# Refining a minibinder against a TrpR-like protein

The target is the bacterial TrpR-like protein YerC/YecD, possibly a single domain of it: MAPLDKDDNVTNDKTSKHGENIDRILQQDRKQALWHALGLCKGEDEIRAFLTDLCTPQELQALSERWAIARLLDEGGMSYRDISSSTGASTTTVGRVARFLQQEPHLGYRRILDRLPGKSKRSVTNDKGNNK

The starting design is an 80-residue minibinder: PTLEEQLEELEGYLAEYFEPSMYDSYVDVIREQAETIEDALGIAEQFLEDAKNDPIAFSQEDVELFAYMVRVLEYLVAND

The two are predicted to dock like this:
């Protein structure tokens, strides 16, 4: 048996390197501008209005579904299949949200989840080793 | 081999090219739902299809991960 190789379909990108660099810079600049604009929103009404103008209905639905998944995963007690059924999202999407919640590469979900009403009701035991 | 042994073998192959944090949750979905290695293959094929159909949510690296999962699982099915 030949060994398995991830890159059976190797492509060479030797002709567009400068164009790709410019595209990456422009895309990063646009993302930075978007993050800045979100930071300018004052309260839920402005966030709702901005996201409603910015997103298609389908995009906004997809974002809201991912947030619902993150909340259900954080609460615990539901299987991936049950979360998928409850939210209407595919288990592939549930897996993606779980990755970012577990991996915490940006702390985006974690920071906001910890600010939700009722989070202080959860037992917080991560400091128990320092209780004198 | 047992299904769990085969999934551990899958993780071994994945770890050669991907960080565990990129695939752990997807392998957990498979563990939850698959009763056979053929089930696992079907689930990974759905991951790949979903990622291809949603390029906003899934990067090209996600597609590469799922395509490789399918290839490894096809191998494991064939050698089951």
């Amino acid at each position: 048996m030949a060994p398995l190789d991830k890159d059976d379909n190797v492509t060479n990108d030797k002709t567009s390197k400068h164009g790709e660099n410019i595209d990456r810079i422009l895309q990063q600049d646009r993302k930075q501008a978007l993050w800045h604009a979100l930071g300018l929103c004052k309260g839920e009404d402005e966030i709702r209005a901005f996201l409603t103008d910015l997103c298609t209905p389908q995009e906004l639905q997809a974002l809201s579904e991912r947030w619902a998944i993150a909340r259900l995963l954080d609460e615990g007690g539901m299987s991936y299949r049950d979360i998928s059924s409850s939210t209407g999202a595919s288990t592939t999407t549930v897996g993606r949200v779980a990755r970012f919640l577990q991996q915490e590469p940006h702390l985006g979900y974690r920071r906001i989840l910890d600010r939700l009403p009722g989070k202080s009701k959860r037992s917080v035991t991560n400091d128990k080793g320092n209780n004198k | 081999p047992t299904l769990e042994e085969q999934l551990e073998e899958l993780e071994g192959y994945l770890a050669e090219y991907f960080e565990p944090s990129m695939y752990d949750s997807y392998v957990d979905v498979i563990r939850e739902q698959a009763e056979t290695i053929e089930d696992a293959l079907g689930i990974a094929e759905q991951f790949l299809e979903d990622a291809k159909n949603d390029p906003i949510a899934f990067s090209q690296e996600d597609v590469e991960l799922f395509a490789y999962m399918v290839r490894v699982l096809e191998y494991l099915v064939a050698n089951d």

The site is mostly helical. It includes the target's S79, Y80 and R81, and a stretch from T92 to Q103 that contains G95, R96 and R99. The binder approaches mainly with helix 2, helix 3 and the loop leading into helix 4.

All structures here are generated by a model, and all effects on binding are computed from them, not measured. Each candidate makes two replacements in the parent, the best design so far, so an outcome belongs to the pair. Numbered positions always refer to the binder.

## Helix 2 and the loop after helix 3

Candidate 1 changes E to W at position 32 and D to N at position 54. In helix 2, the binder's E32 rests against the target's S79 and Y80 and hydrogen-bonds to the backbone of Y80 and R81, while loop residue D54 only grazes the target's R66. Predicted binding is greatly reduced, and the parent stays. No reliable pose emerges, possibly because tryptophan cannot accept hydrogen bonds as a carboxylate does.

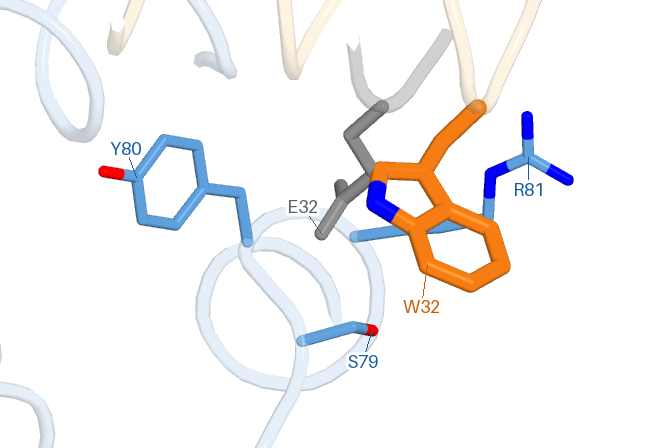
E to W at position 32 beside the target's S79, Y80 and R81, with the old side chain gray, the new one orange and target residues blue. In every panel, a dashed line is a polar contact in that particular model; the text counts only contacts that most of the models share.

Candidate 2 tries V to A at position 29, where the valine leans on the target's Y80, and F to Q at loop position 58, where the ring lies against its T92 and R96. It is a much poorer predicted binder and is dropped. Alanine still touches Y80, and glutamine hydrogen-bonds to the backbone of T92 but leaves R96. Contacts gained elsewhere apparently do not repay the lost nonpolar surface.

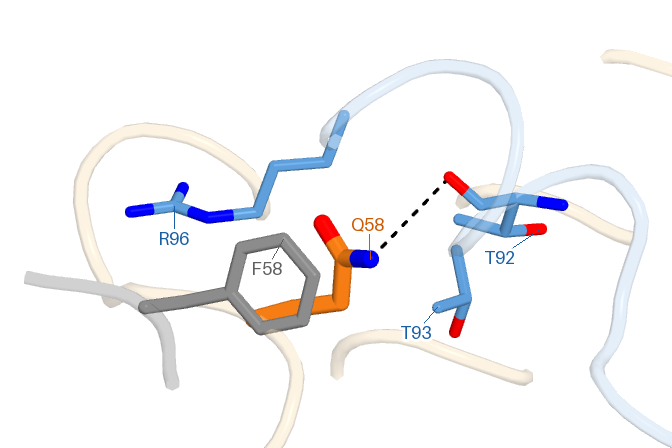
F to Q at position 58, with the target's T92, T93 and R96.

Candidate 3 combines E to G at position 32, the partner of the target's S79 to R81, with V to I at position 72, a helix 4 site without steady target contact. The pair is computed to be unfavorable and is discarded. Neither new residue holds on to the target. Glycine has no side chain to make the glutamate's hydrogen bonds, and may also loosen the helix.

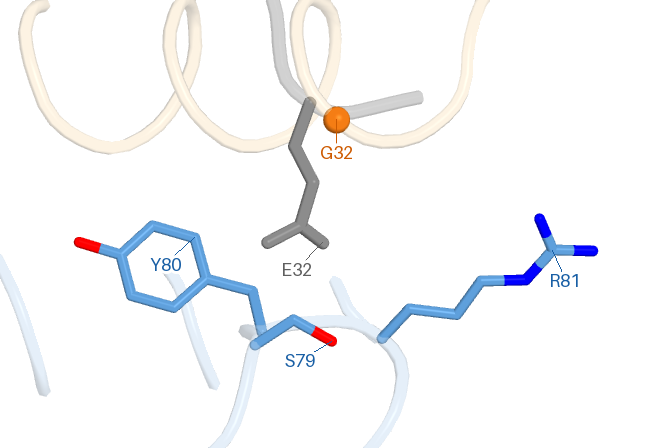
E to G at position 32, with the target's S79, Y80 and R81.

Candidate 4 makes Y to D at position 26 and D to N at position 50. The tyrosine covers the target's G95 and R96, and the helix 3 aspartate hydrogen-bonds to its T92. These replacements are predicted to be very harmful, so the parent stands. The binder cannot be placed with confidence. Burying a charge where a ring lay could be costly, as could neutralizing the partner of the threonine hydroxyl.

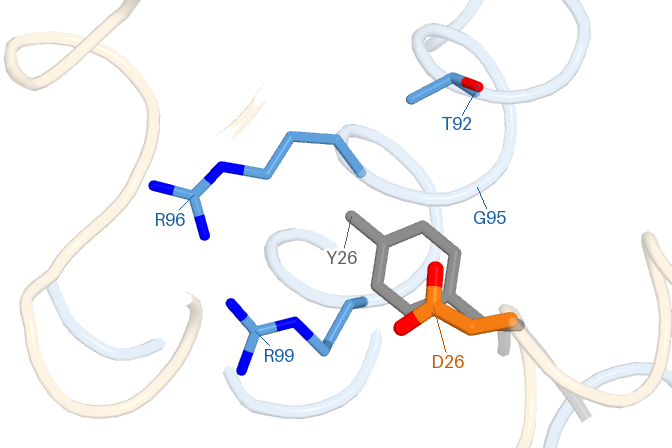
Y to D at position 26, with the target's T92, G95, R96 and R99.

Candidate 5 has E to K at position 32 and F to R at position 58, residues that meet the target around Y80 and at T92 and R96, respectively. Predicted binding is sharply reduced, and neither replacement is kept. The pose becomes uncertain. Both add positive charge near target arginines, R81 and R96, so repulsion is a plausible cause.

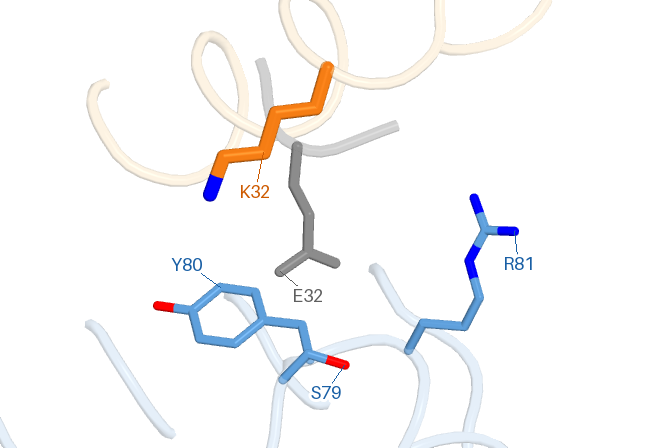
E to K at position 32, with the target's S79, Y80 and R81.

Candidate 6 takes M to Y at position 22, which lies against the target's R99, and E to L at position 32, opposite its Y80 and R81. The result is a far poorer predicted binder, also set aside. No trustworthy pose is found. Leucine suits a helix but offers the target backbone no hydrogen bond, and the rigid tyrosine may fit less easily than methionine.

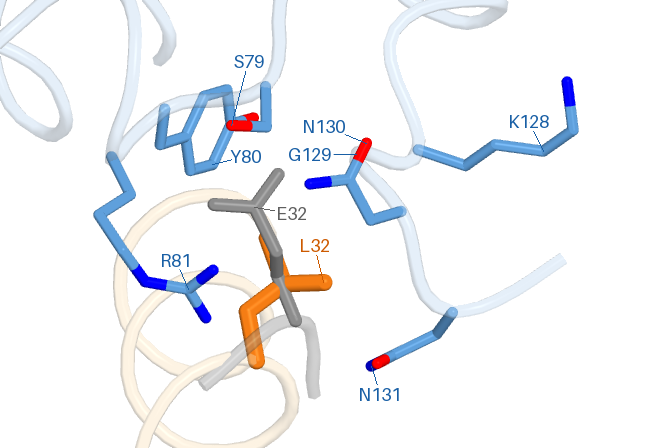
E to L at position 32, with the target's S79, Y80, R81 and K128 to N131.

## Around the target's T92 and G95

Candidate 7 introduces S to T at position 25 and F to Q at position 66. The helix 2 serine hydrogen-bonds to the backbone of the target's G95 and nestles against A98 and R99, while the helix 4 phenylalanine has no stable target contact. The change is computed to be highly unfavorable, and the parent remains. Threonine keeps the serine's contacts and glutamine makes none, so the contacts do not explain this. The extra methyl may crowd the site, or the binder's fold may need the ring.

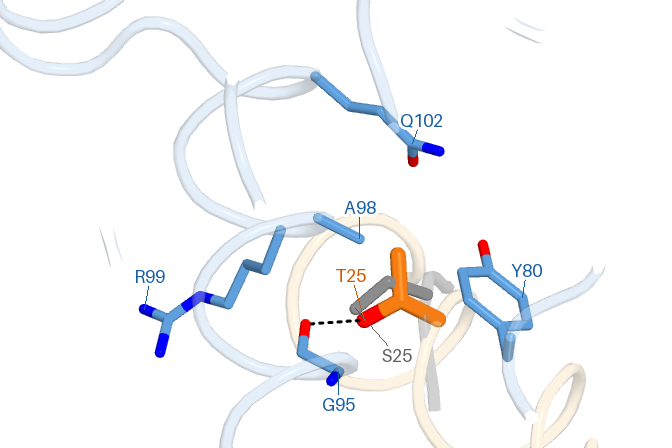
S to T at position 25, with the target's Y80, G95, A98, R99 and Q102.

Candidate 8 pairs Y to H at position 17, in helix 1 against the target's K6, with F to A at position 47, in helix 3 against its T92. Predicted binding is reduced, and the pair is dropped. Histidine loses K6. Alanine still reaches T92 but probably covers it less well.

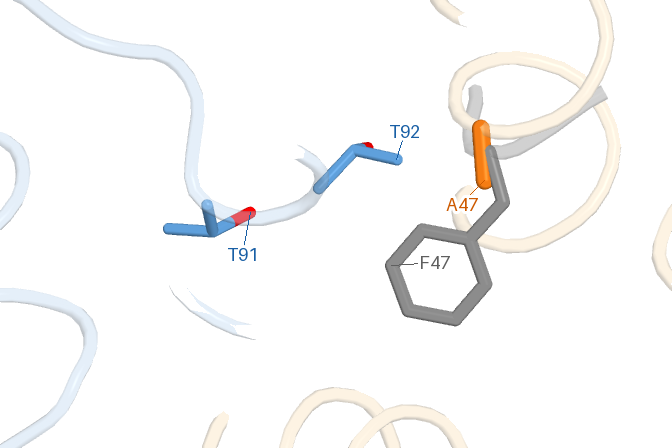
F to A at position 47, with the target's T91 and T92.

Candidate 9 changes S to I at position 21, which touches the target's Q103 from helix 2, and D to A at position 50, the hydrogen-bond partner of its T92. This is predicted to be very harmful and is not retained. Both new residues touch the same partners, but the hydrogen bond is gone. That loss is a likely contributor, since staying close to a hydroxyl does not satisfy it.

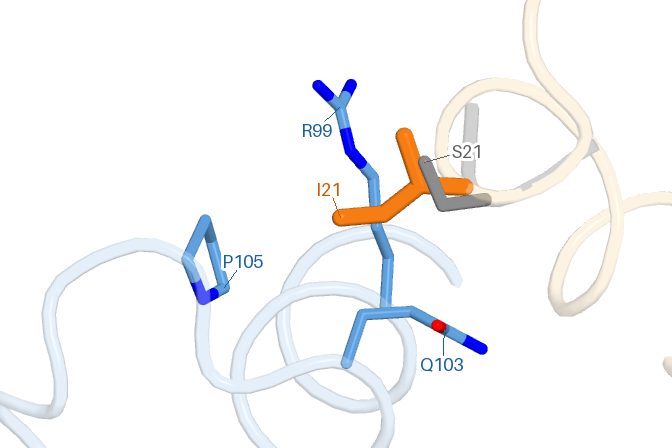
S to I at position 21, with the target's R99, Q103 and P105.

## The edges of the interface

Candidate 10 makes D to K at position 24 in helix 2 and S to D at position 59 in the loop before helix 4. Neither original residue touches the target consistently. Predicted binding is improved, and this candidate becomes the parent. The lysine makes no steady contact, but the new aspartate forms a salt bridge with the target's R96. The binder's E61 now also pairs with R99, and its D62 with R96. Matching acids to these arginines probably helps, although the lysine's share is unknown.

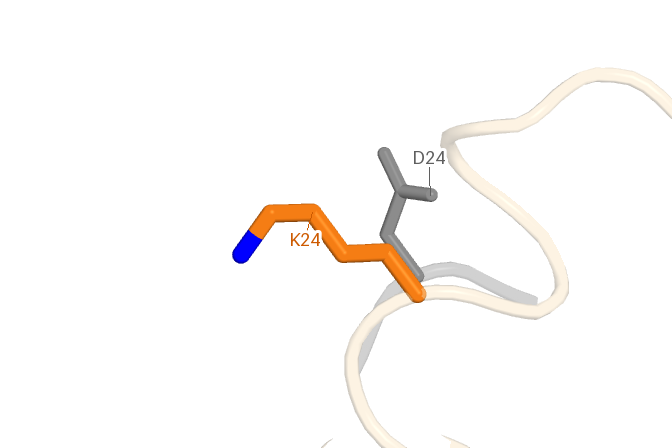
D to K at position 24, with no target residue near enough to be drawn.

Candidate 11 tries Q to W at position 33 and R to Y at position 71. In this parent, the helix 2 glutamine rests on the target's R81, and the helix 4 arginine brushes its L4 and D5. It is a poorer predicted binder, so candidate 10 remains the parent. Tryptophan touches both R81 and T91, while tyrosine makes no lasting contact. The salt bridges from the binder's D59 and E61 disappear, which suggests that added bulk may shift the binder at a distant cost.

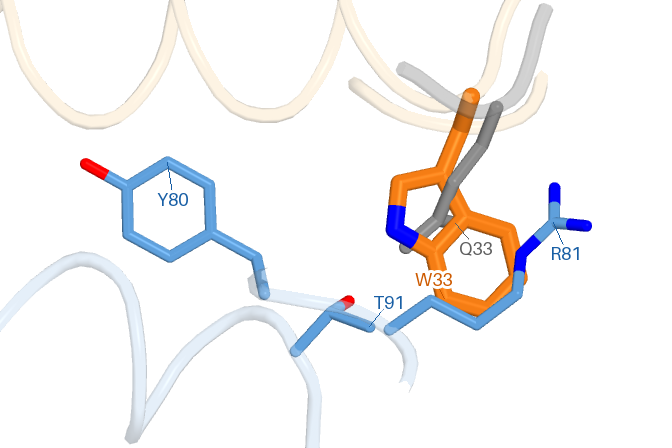
Q to W at position 33, with the target's Y80, R81 and T91.

## Packing by helix 2 and the loops

Candidate 12 combines Y to I at position 26 with A to V at loop position 57. The tyrosine lies over the target's G95 and R96 and here hydrogen-bonds to the R96 backbone, while the alanine just skims R66 and R96. The pair is computed to be unfavorable and is discarded. Valine meets R66 and its backbone bonds to R96, but isoleucine touches only T92. The binder's S25 also loses G95, and its D28 loses Y80, so the ring may help seat helix 2.

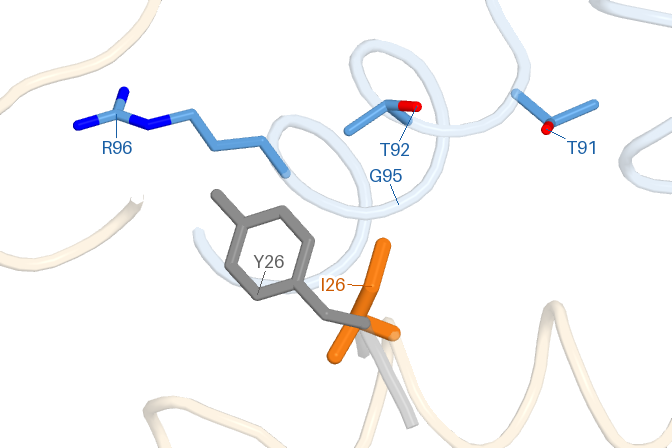
Y to I at position 26, with the target's T91, T92, G95 and R96.

Candidate 13 has V to I at position 29, against the target's Y80, and I to F at position 56, a loop site with no steady target contact. It is a better predicted binder, and both replacements pass into the new parent. Isoleucine reaches T91 as well as Y80. Phenylalanine settles against the target's E59, A62 and R66, with a backbone hydrogen bond to R66. One seems to fill a small gap and the other to extend the interface, and either could account for the gain.

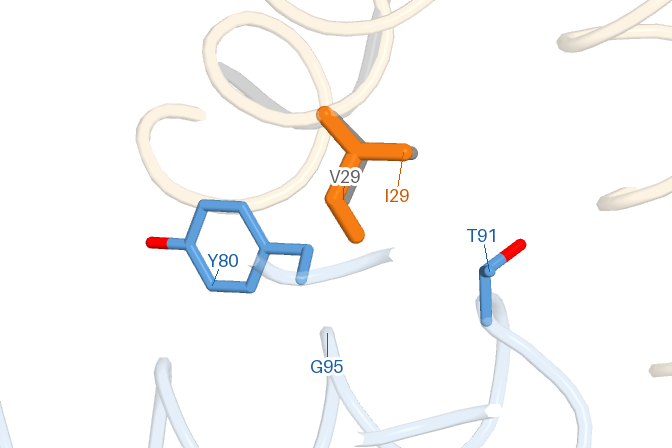
V to I at position 29, with the target's Y80, T91 and G95.

Candidate 14 takes I to W at position 29, between the target's Y80 and T91, and D to F at position 50, bonded to its T92. Predicted binding is greatly reduced, and the parent is kept. The model finds no dependable pose. Tryptophan may overfill the gap, and phenylalanine cannot replace the aspartate's hydrogen bond.

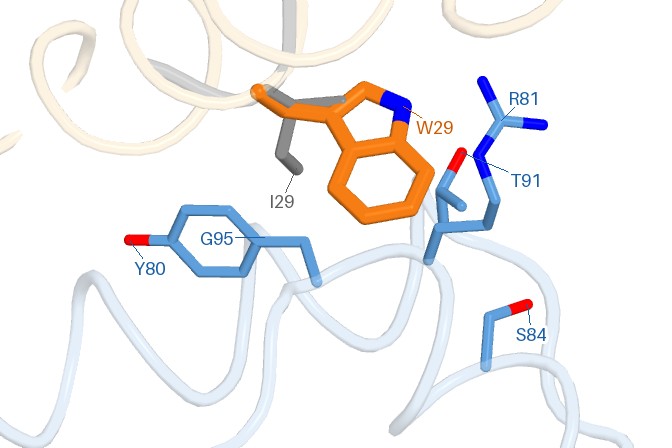
I to W at position 29, laid onto the earlier design's pose, with the target's Y80, R81, S84, T91 and G95.

Candidate 15 changes Y to V at position 26, over the target's G95 and R96, and F to L at position 47, beside its T92. These are predicted to be very harmful and go no further. Leucine keeps T92, but valine loses steady contact, and the binder's F56 hydrogen bond and E61 salt bridge vanish. As with isoleucine, a branched aliphatic residue seems unable to match the tyrosine's reach.

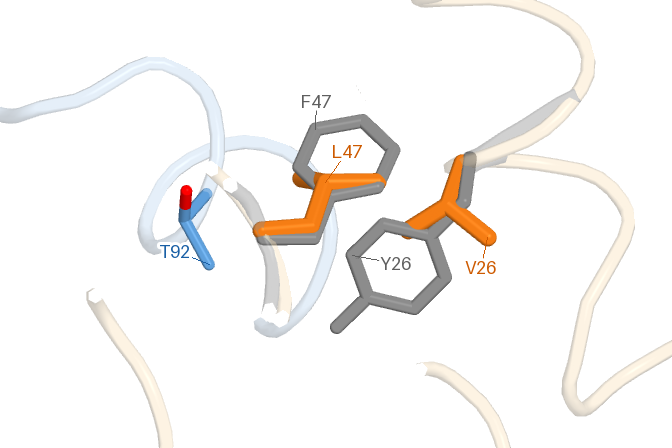
Y to V at position 26 and F to L at position 47, with the old binder laid onto the new pose and the target's T92 drawn.

Candidate 16 pairs I to L at position 29, touching the target's Y80 and T91, with D to A at position 62, a helix 4 residue salt-bridged to its R96 and R99. It is a much poorer predicted binder, so the parent stays. Leucine keeps both partners, but alanine keeps neither, and the bridges from the binder's D59 and E61 also break. Loss of this charge network is the likelier cause, though leucine's different shape may matter too.

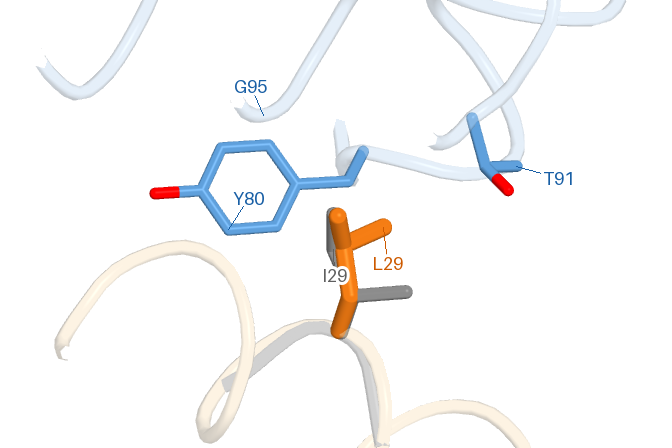
I to L at position 29, with the old binder laid onto the new pose and the target's Y80, T91 and G95 drawn.

Candidate 17 makes two loop replacements, F to Y at position 18 and A to G at position 57. The phenylalanine has no steady target contact in this parent, and the alanine's backbone hydrogen-bonds to the target's R96. The pair is computed to be favorable, making this the parent. Tyrosine stays off the target and glycine keeps the bond, while the binder's D62 gains packing against R96 and its F58 loses T93. These shifts give no clear explanation, though glycine may let the loop settle more easily.

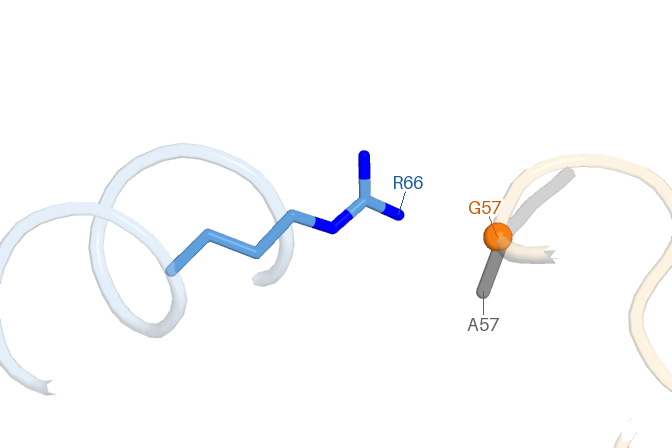
A to G at position 57, with the target's R66.

## Helix 2 along the target's Y80 and G95

Candidate 18 tries K to R at position 24, which only grazes the target's Q102, and S to L at position 25, which bonds to its G95 backbone and touches A98. Predicted binding is strongly reduced, and candidate 17 stays the parent. Arginine holds no contact. Leucine meets Y80, A98 and R99 but gives up G95. The binder's Y26 trades packing on R96 for T92, and its D28 leaves Y80, as if the larger residue displaces the helix.

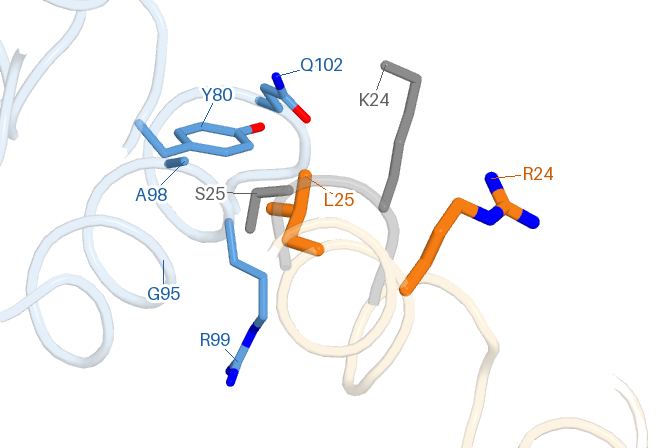
S to L at position 25 and K to R at position 24, with the target's Y80, G95, A98, R99 and Q102.

Candidate 19 combines E to K at position 32, bonded to the target's Y80 and R81 backbone, with F to L at position 47, against its T92. The pair is predicted to be very harmful and is dropped. Leucine still touches T92, but lysine finds no steady partner, and the binder's D28 again leaves Y80. This fits the inference that the target's backbone here needs a hydrogen-bond acceptor.

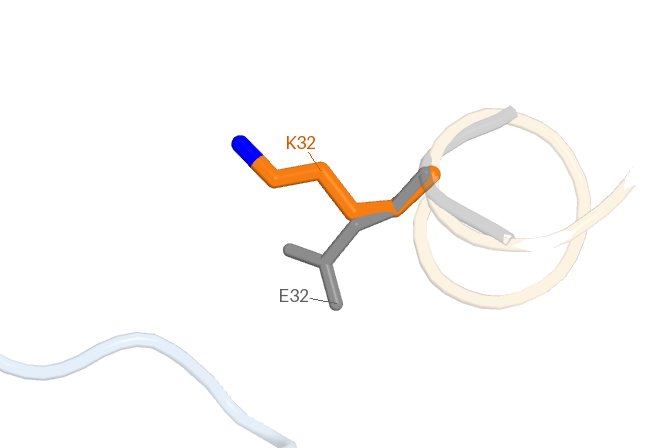
E to K at position 32, with the old binder laid onto the new pose and no target residue near enough to be drawn.

## What the target wants from a binder

The best design overall is candidate 17, which carries Y18, K24, I29, F56, G57 and D59. Its predicted binding is greatly improved over the start, and its interface is modelled with confidence.

Its sequence is: PTLEEQLEELEGYLAEYYEPSMYKSYVDIIREQAETIEDALGIAEQFLEDAKNDPFGFDQEDVELFAYMVRVLEYLVAND

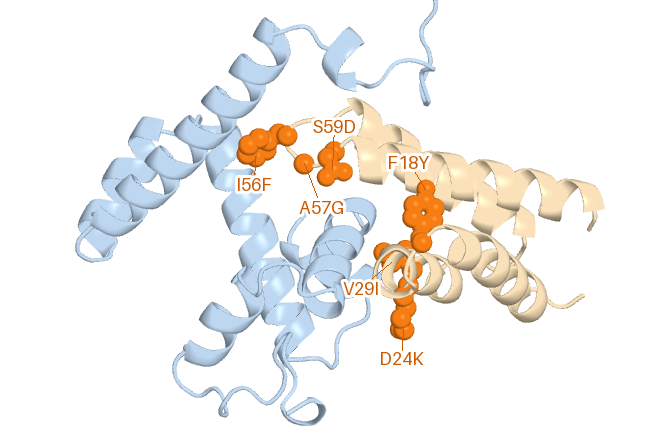
The whole final complex, with the target pale blue, the binder pale orange and side chains that differ from the start as orange spheres.

Since replacements come in pairs, preferences at single positions are inferences. Along helix 2, the predictions favor a small serine at position 25 against the target's G95, tyrosine at 26 over G95 and R96, and a medium-sized isoleucine at 29 between Y80 and T91. Glutamate at 32, bonded to the Y80 and R81 backbone, has the most consistent support, as every candidate replacing it is a poorer predicted binder.

Around the target's T92, the predictions favor phenylalanines at positions 47 and 58 and a hydrogen-bonding aspartate at 50. They also favor an aromatic ring at 56 against the target's A62 and R66, glycine at 57, and acids at 59 and 62 facing the R96 and R99 pair.

They disfavor positive charge at positions 32 and 58, extra bulk at 25, tryptophan at 29 or 33, and smaller substitutes for the rings at 26, 47 and 58. New contacts seldom appear to repay the loss of an existing hydrogen bond or salt bridge.